Antibody replacements against ribonuclease P protein

The target is the protein component of bacterial ribonuclease P: MLPVKRRIPKQSLLVALKQNKVFSSELVTLRVHFRKFDPATPSSKTNLFSVIIPNKVLPRAVDRHLIKRRIYQIIEEELKNLKENQTNLIIKIKKNPLNLNFSELKKEIIKLFNQARLLK

The starting antibody Fv, numbered sequentially along each chain, is: VH: QVQLLESGGKLVKPGGSLRLSCAASGFTFSKYDMIWIRQAPGKGLEWISYIDSDGDIIIYADSLMGRFTISRDNAKNSLYLQMNSLRTEDTAVYYCARLTKVTVKFGFLYIIIDHWGQGTLVTVSS VL: DIVMTQSPLSLPVTPGEPASISCRSSQSLMNNLGINLLEWYLQKPGQSPQLLIYLASNRLSGVPDRFSGSGSGTDFTLKISRVEAEDAGVYYCMQGLSSSETFGGGTKVEIK

The two are predicted to dock like this:
Amino acid sequence: MLPVKRRIPKQSLLVALKQNKVFSSELVTLRVHFRKFDPATPSSKTNLFSVIIPNKVLPRAVDRHLIKRRIYQIIEEELKNLKENQTNLIIKIKKNPLNLNFSELKKEIIKLFNQARLLK
Amino acid sequence: QVQLLESGGKLVKPGGSLRLSCAASGFTFSKYDMIWIRQAPGKGLEWISYIDSDGDIIIYADSLMGRFTISRDNAKNSLYLQMNSLRTEDTAVYYCARLTKVTVKFGFLYIIIDHWGQGTLVTVSS
Amino acid sequence: DIVMTQSPLSLPVTPGEPASISCRSSQSLMNNLGINLLEWYLQKPGQSPQLLIYLASNRLSGVPDRFSGSGSGTDFTLKISRVEAEDAGVYYCMQGLSSSETFGGGTKVEIK
């Protein structure tokens, strides 16, 4: 389960949505936002993540919690394989993923990380 | 010619509720992210809420403390702001605004406000 | 928590003369791609704001070329090469790096 410290703070999400690069599949959209550049004031060099599951995609809260937990677990397992570039990574689910098992969902997420050149 | 027209601003007592509307025309509304921005009398501008083109991503300023709800109806080319538990500090001109994407280097997209409505005045007073 | 400070607060200008407005941020507005996340807006009396300049120096289509933006990091300038009467109003800088303190306090340009 991805620690809360690796998740995008709510107050930072709007800025991330204003400036990003978008990668998409039929299932998922990945938005990549580069945080500030400040060589004189070091900030965390880690990537931060947000997972968005619209109510219209999964109307039941129990299903949204389940899929969020799975995606955060996938991210945590992949942290060692990701470049740490001070980026905000917003993952939005576009279609109902309940038919996918954990491995299938993981492959879809990793595919977008690869397209975004986030893998080491 | 892009047009955004806000309506619904009026005098409301503290604790009251009010729904603002923004009618959009002259563009494909369903392709654009939208925002509400307010300006208190004699003050600067404050972002208050954001909604993406599909209505899937919604963000509120922390200062609203859950009192406002943004929504859109793409079939009616309309943006809404439901305001509850109104306070005197919510007195402002409320603008709806359209966000557009511009391409910068390396295929990076930046979102700017390219059109504003004329504003609707909300006054919260006893 | 980015503080945007504009100067001057009020700027009386004779028509045809140049004008210069400064905006300073408490933190660098440059992102990891070297892009400065700063915008300039004009709000004419009785009107809604309008975007003039985005990403520090890019003029929005339809904005007259007498407006130019410059600067990097924490120090930014809007210049008007020859002020016209229609340029009167309040000019705001806005940072795109965080959601708090999004707009500067404004500079009122008055035509003498």
């Amino acid at each position: 389960m991805l620690p809360v410290k690796r998740r995008i703070p709510k107050q930072s999400l709007l800025v991330a949505l204003k400036q990003n690069k978008v990668f998409s599949s039929e299932l998922v959209t990945l938005r990549v936002h580069f945080r500030k550049f400040d060589p004189a004031t070091p900030s965390s060099k880690t990537n931060l993540f947000s997972v968005i599951i619209p109510n219209k995609v999964l109307p039941r809260a129990v299903d949204r919690h389940l899929i969020k937990r799975r995606i955060y677990q996938i991210i945590e397992e992949e942290l060692k394989n990701l470049k740490e570039n001070q980026t905000n990574l917003i993952i939005k689910i576009k279609k109902n993923p309940l038919n996918l098992n954990f491995s299938e969902l993981k492959k879809e997420i990793i595919k977008l990380f690869n397209q975004a050149r986030l893998l080491k | 010619q892009v047009q955004l027209l806000e309506s619904g601003g009026k005098l409301v007592k503290p604790g009251g509720s009010l729904r603002l509307s923004c009618a959009a025309s002259g563009f494909t509304f369903s392709k654009y992210d939208m925002i509400w921005i307010r300006q208190a009398p004699g003050k600067g501008l404050e972002w208050i809420s954001y909604i993406d083109s599909d209505g899937d991503i919604i963000i509120y300023a922390d200062s609203l403390m859950g009192r406002f709800t943004i929504s859109r109806d793409n079939a009616k080319n309309s943006l809404y702001l439901q305001m509850n538990s109104l306070r005197t500090e919510d007195t402002a001109v409320y603008y709806c605004a359209r966000l557009t994407k511009v391409t910068v280097k390396f295929g990076f997209l930046y979102i700017i406000i390219d059109h504003w409505g004329q504003g609707t005045l909300v006054t919260v007073s006893s | 928590d980015i503080v945007m400070t504009q100067s001057p607060l009020s700027l009386p200008v004779t028509p045809g003369e140049p004008a210069s407005i400064s905006c300073r941020s408490s933190q660098s507005l440059m992102n990891n791609l070297g892009i400065n996340l700063l915008e300039w807006y004009l709000q004419k009396p009785g009107q809604s704001p309008q975007l003039l300049i985005y990403l520090a120096s890019n003029r929005l289509s339809g904005v007259p070329d007498r407006f130019s933006g410059s600067g990097s990091g924490t120090d930014f300038t809007l210049k008007i090469s020859r002020v016209e009467a229609e340029d009167a109003g309040v000019y705001y800088c806005m940072q795109g790096l965080s959601s708090s303190e999004t707009f500067g306090g404004g500079t009122k340009v008055e035509i003498k």

All structures and outcomes here are model predictions, not experimental results.

What does heavy-chain D56->S do in CDR-H2, where the aspartate touches target P54 and forms salt bridges with K56 and K92? Computed binding goes up, and this variant becomes the parent, the design that further replacements build on. Serine keeps the P54 contact and hydrogen-bonds to K92. Heavy-chain D52 and D54 already pair with that lysine, so removing a third acid may ease charge crowding.

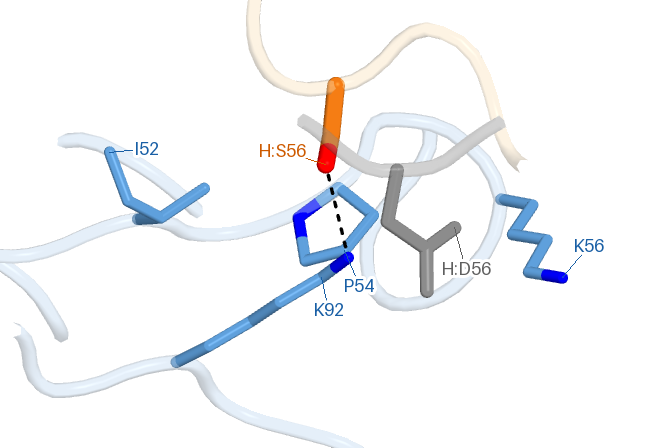
Heavy-chain D56->S near target P54, K56 and K92, with the old side chain gray, the new one orange and target residues blue. The close-ups each come from a single predicted structure, whose polar contacts are dashed; the text counts only contacts that most of the models share.

How does heavy-chain F106->L/F108->I fare in CDR-H3, where F106 bonds to target K21 and F108 lies against N20, K21 and F34? Computed binding holds level, and the parent stays. The K21 hydrogen bond survives, as it uses the antibody backbone, while I108 contacts target Q19 and K21.

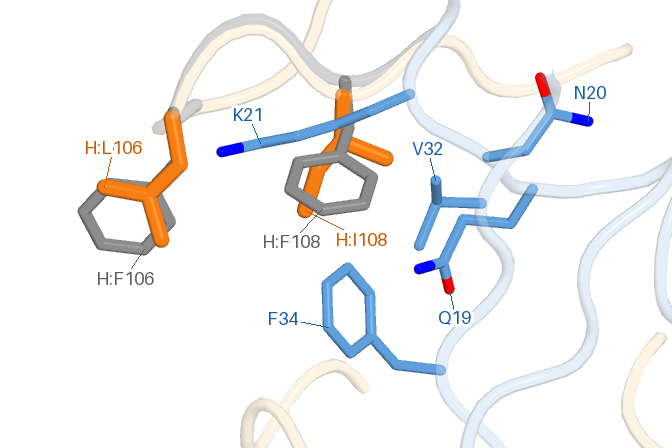
Heavy-chain F106->L/F108->I with target Q19, N20, K21 and F34.

What follows light-chain S99->D, replacing a CDR-L3 serine that hydrogen-bonds to the backbone of target Q11? It is predicted to impair binding and is set aside. Aspartate rests against target Q11 and S12 without that bond, which may leave its charge poorly compensated in this parent.

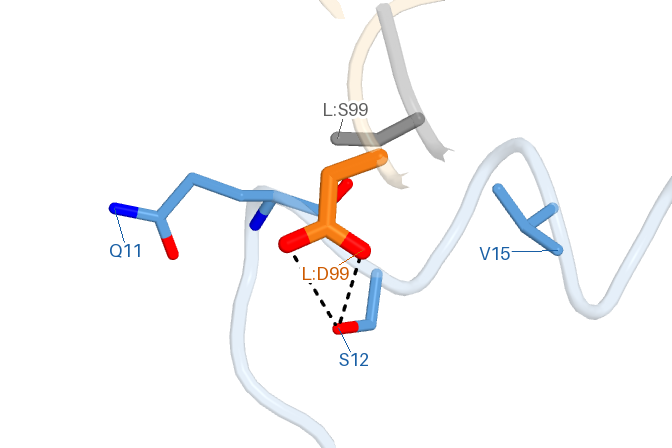
Light-chain S99->D with target Q11, S12 and V15.

What if heavy-chain F108->Q removes the ring beside target N20, K21 and F34? Predicted binding is about the same, so the parent stands. Glutamine only grazes target Q19, N20 and K21, suggesting that the ring's packing contributes little.

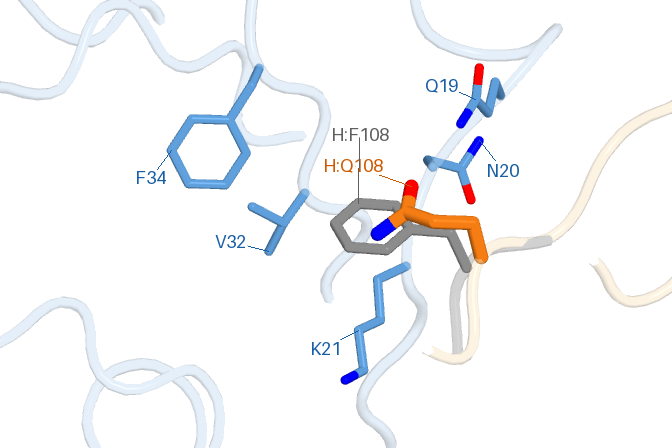
Heavy-chain F108->Q with target Q19, N20, K21 and F34.

How about light-chain L33->I/L97->Y, at leucines touching target F34 from CDR-L1 and K36 from CDR-L3? Computed binding goes down, and both are dropped. Tyrosine still meets K36, but isoleucine has no stable contact, and light-chain S28 loses its bond to K36. These losses may outweigh a new salt bridge from light-chain E101 to target K18.

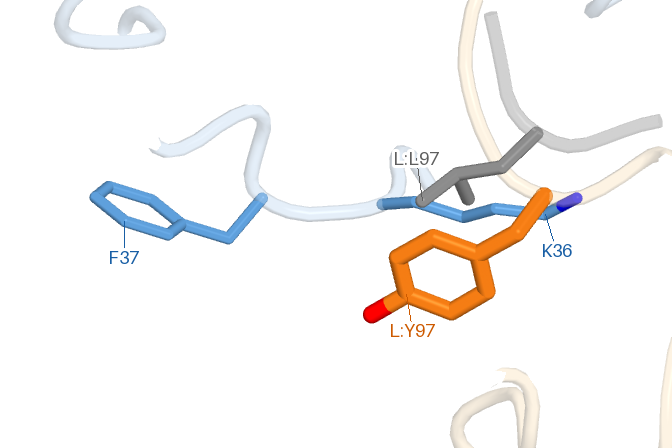
Light-chain L97->Y with target K36 and F37.

What comes of heavy-chain I111->L/light-chain E101->L, where I111 in CDR-H3 holds target K18 through packing and backbone bonds, and E101 in CDR-L3 has no lasting contact? The pair is computed to be favorable and joins the parent. Heavy-chain L111 preserves the K18 interactions, and light-chain L101 reaches target L14. Covering that leucine with a nonpolar side chain plausibly helps, though neither replacement is tested alone.

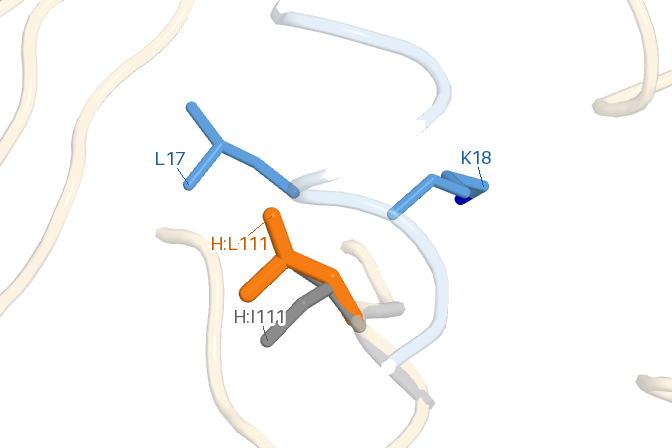
Heavy-chain I111->L with target L17 and K18.

What does heavy-chain F106->L/light-chain S28->V do to residues whose backbones bond to target K21 and K36, respectively? Computed binding hardly moves, and neither is kept. The K21 bond persists, while the CDR-L1 valine only brushes K36, so the bond lost there seems dispensable.

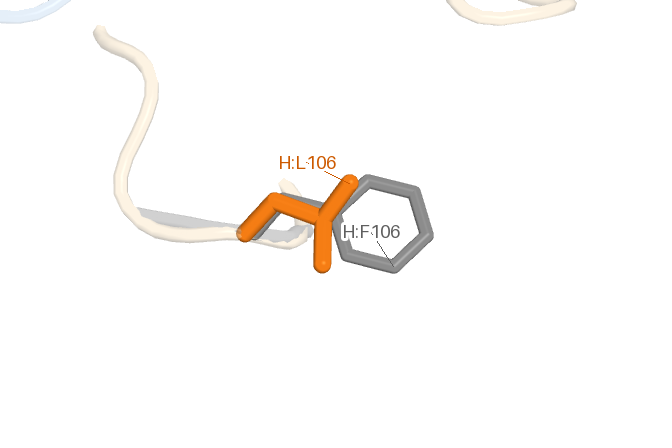
Heavy-chain F106->L, with no target residue near enough to draw.

How does heavy-chain D52->Y/light-chain S99->N fare, given the aspartate's salt bridge to target K92 and the serine's bond to Q11? Computed binding goes down sharply, and the parent remains. Tyrosine touches target K92 and hydrogen-bonds to R31, while asparagine bonds to the target backbone at Q11, L14 and V15. The lost charge pair may matter more than these added bonds, but the two effects cannot be separated.

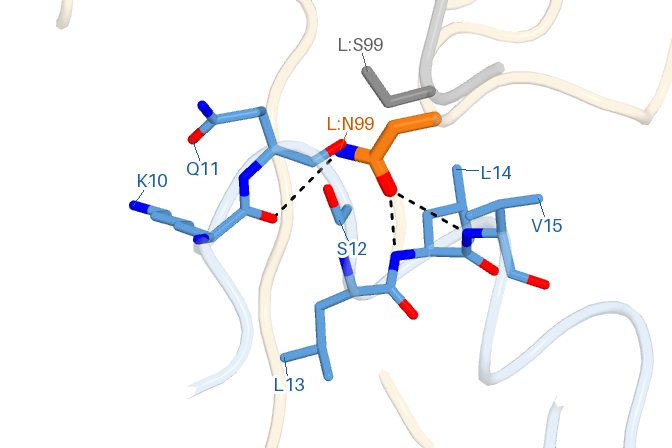
Light-chain S99->N with target Q11, S12, L14 and V15.

What about light-chain L37->R/S99->K, where the CDR-L1 leucine skims target Q19 and the serine bonds to Q11? The variant is computed to be strongly unfavorable and is discarded. Arginine hydrogen-bonds to Q19, lysine merely contacts Q11, and light-chain contacts with target K36 disappear. Added positive charge probably suits this lysine-rich surface poorly.

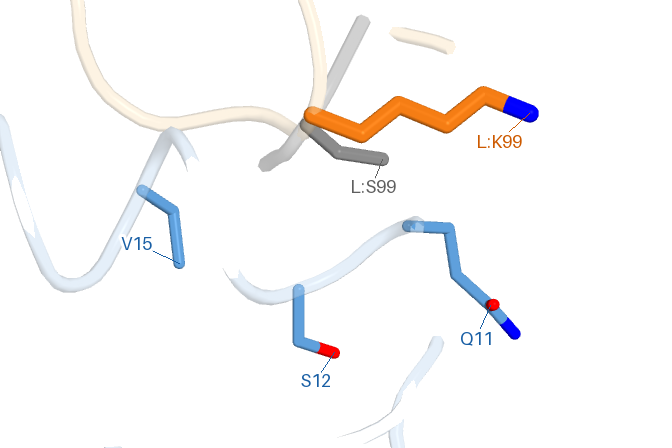
Light-chain S99->K with target Q11, S12 and V15.

What happens with heavy-chain D54->L/I57->Y, replacing an acid paired with target K92 and an isoleucine nestled against L17 and I52? It is predicted to impair binding severely and is not kept. The antibody cannot be placed reliably, so its new contacts are unknown. A lost salt bridge and an oversized ring are both possible causes.

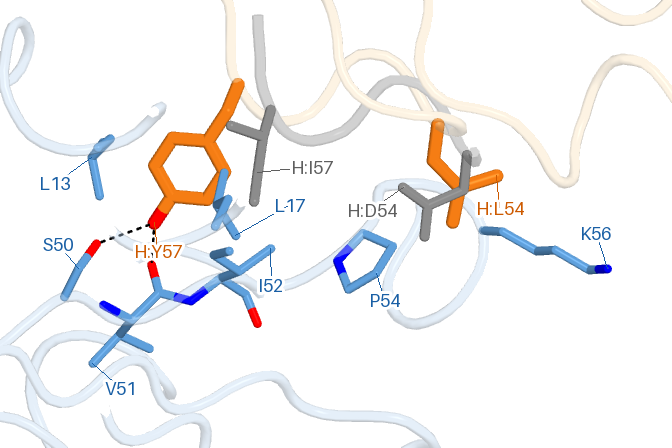
Heavy-chain D54->L/I57->Y with target L17, I52, P54 and K56.

Where does light-chain S28->A/G96->D lead, when the serine's backbone bonds to target K36 and the CDR-L3 glycine lightly meets V15 and K18? Predicted binding is essentially unchanged, and the parent stays. Alanine grazes K36, which now bonds to the backbone of light-chain M30, perhaps in compensation. Aspartate scarcely reaches K18, and light-chain E39 loses its salt bridge there.

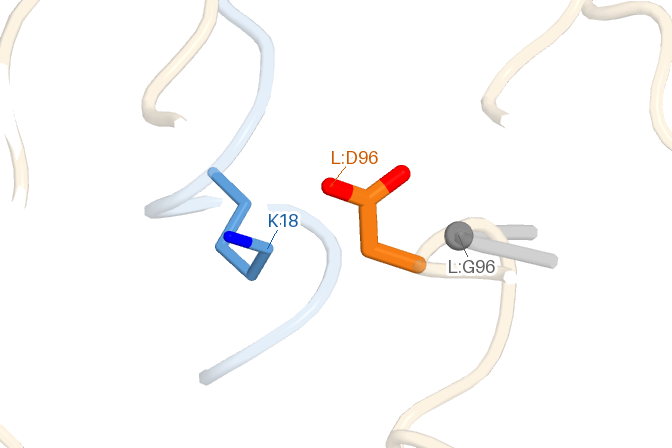
Light-chain G96->D with target K18.

What results from heavy-chain S56->R/F108->T, with the serine contacting target P54 and K92, and the ring N20, K21 and F34? Computed binding goes down steeply, so both are dropped. No dependable arrangement of the complex emerges. Since position 108 tolerates other replacements, suspicion falls on the large, positive arginine near K92.

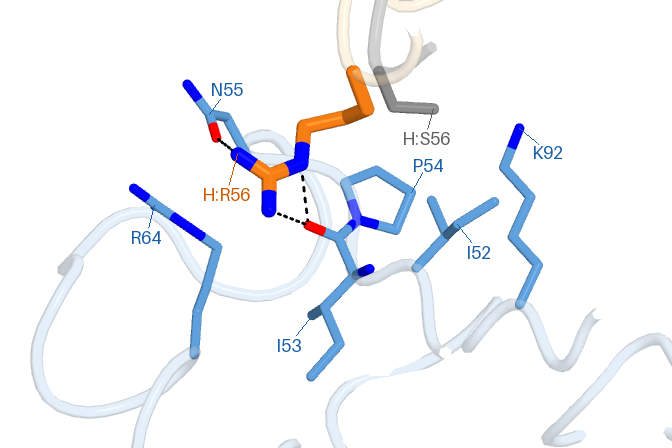
Heavy-chain S56->R with target P54, R64 and K92.

And heavy-chain S56->Y/F106->Y, at residues hydrogen-bonded to target K92 and K21, respectively? This pair is computed to be highly unfavorable and is left behind. Y106 retains its backbone bond, while Y56 touches target P54 but loses K92; light-chain S28 also loses its bond to target K36. A poor fit for bulk at position 56 is the likelier explanation.

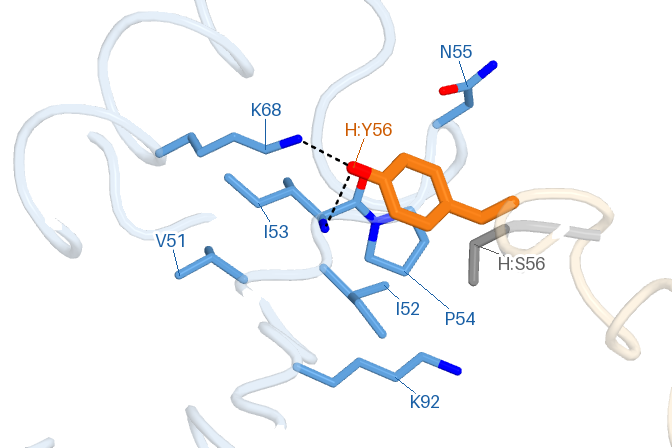
Heavy-chain S56->Y with target I52, P54 and K92.

What does light-chain N31->Q do by lengthening a CDR-L1 amide that hydrogen-bonds to target Q19? It is computed to be neutral and is not adopted. Glutamine bonds to target H33 instead, apparently an even trade, although light-chain L97 leaves target K36.

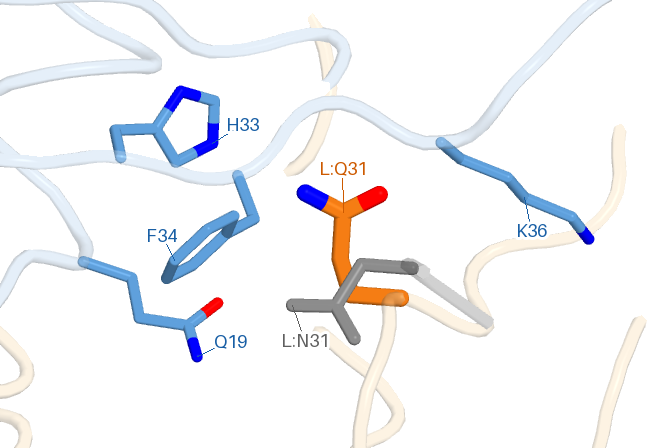
Light-chain N31->Q with target Q19 and H33.

How does light-chain S28->F fare, at the serine bonded to target K36? Computed binding stays about where it is, and the parent is retained. Phenylalanine makes the same backbone bond, suggesting that the side chain matters little here.

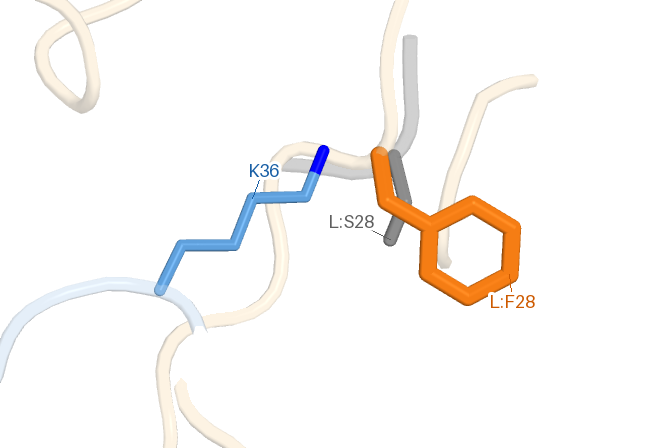
Light-chain S28->F with target K36.

What of heavy-chain I59->V/light-chain S99->D, where the CDR-H2 isoleucine touches target L13 and L14 and the serine bonds to Q11? Together they are predicted to improve binding, giving a new parent. Valine contacts target Q11 and L14, while aspartate lies against Q11 and S12 and now hydrogen-bonds to S12. That bond may explain why an aspartate unfavorable earlier is accepted here, but the valine or the leucines adopted in between could also be responsible.

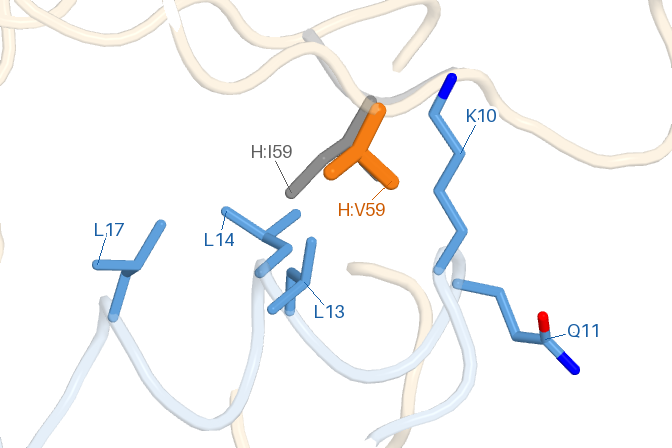
Heavy-chain I59->V with target Q11, L13 and L14.

What follows heavy-chain D54->A/S56->Y, at two residues that each engage target P54 and K92? Computed binding goes down greatly, and the parent stands. Alanine makes no consistent contact and tyrosine only brushes target I52. Losing both polar links to K92 is the probable cause.

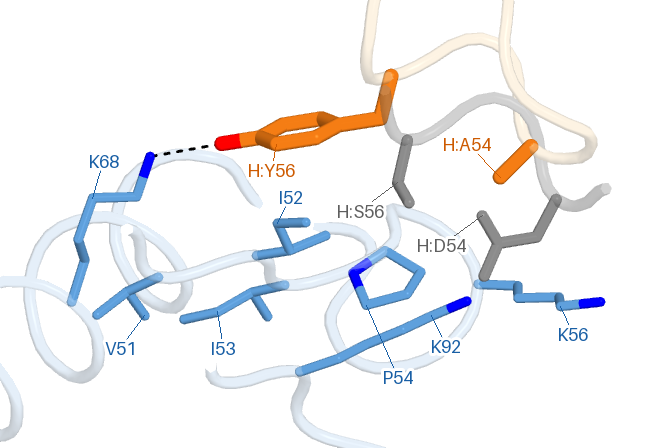
Heavy-chain D54->A/S56->Y with target I52, P54 and K92.

The best design overall carries heavy-chain D56->S/I59->V/I111->L and light-chain S99->D/E101->L, and is predicted to bind far better than the start: VH: QVQLLESGGKLVKPGGSLRLSCAASGFTFSKYDMIWIRQAPGKGLEWISYIDSDGSIIVYADSLMGRFTISRDNAKNSLYLQMNSLRTEDTAVYYCARLTKVTVKFGFLYLIIDHWGQGTLVTVSS VL: DIVMTQSPLSLPVTPGEPASISCRSSQSLMNNLGINLLEWYLQKPGQSPQLLIYLASNRLSGVPDRFSGSGSGTDFTLKISRVEAEDAGVYYCMQGLSDSLTFGGGTKVEIK

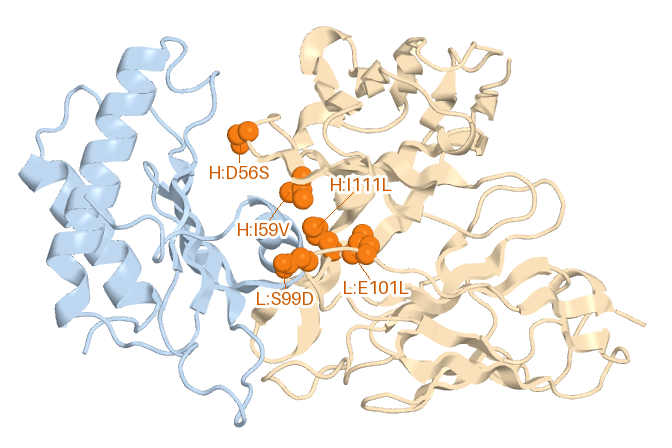
The final complex, with the target pale blue, the antibody pale orange and side chains that differ from the start as orange spheres.

What does this target want from a binder? Around target K92, the predictions favor aspartates at heavy-chain 52 and 54 and a small, neutral hydrogen-bonding residue at 56. Over target L13, L14 and L17, they favor nonpolar cover from heavy-chain W47, Y50, I57, V59 and L111 and light-chain L101. CDR-H3 holds target K18, N20 and K21 through its backbone, with latitude in the side chains at heavy-chain 106 and 108. Light-chain 28 is similarly tolerant, while the value of aspartate at light-chain 99 depends on its surroundings.

The predictions argue against removing the acids at heavy-chain 52 and 54, putting large side chains at heavy-chain 56 or 57, and adding positive charge at light-chain 37 and 99, although each of these warnings rests on paired replacements.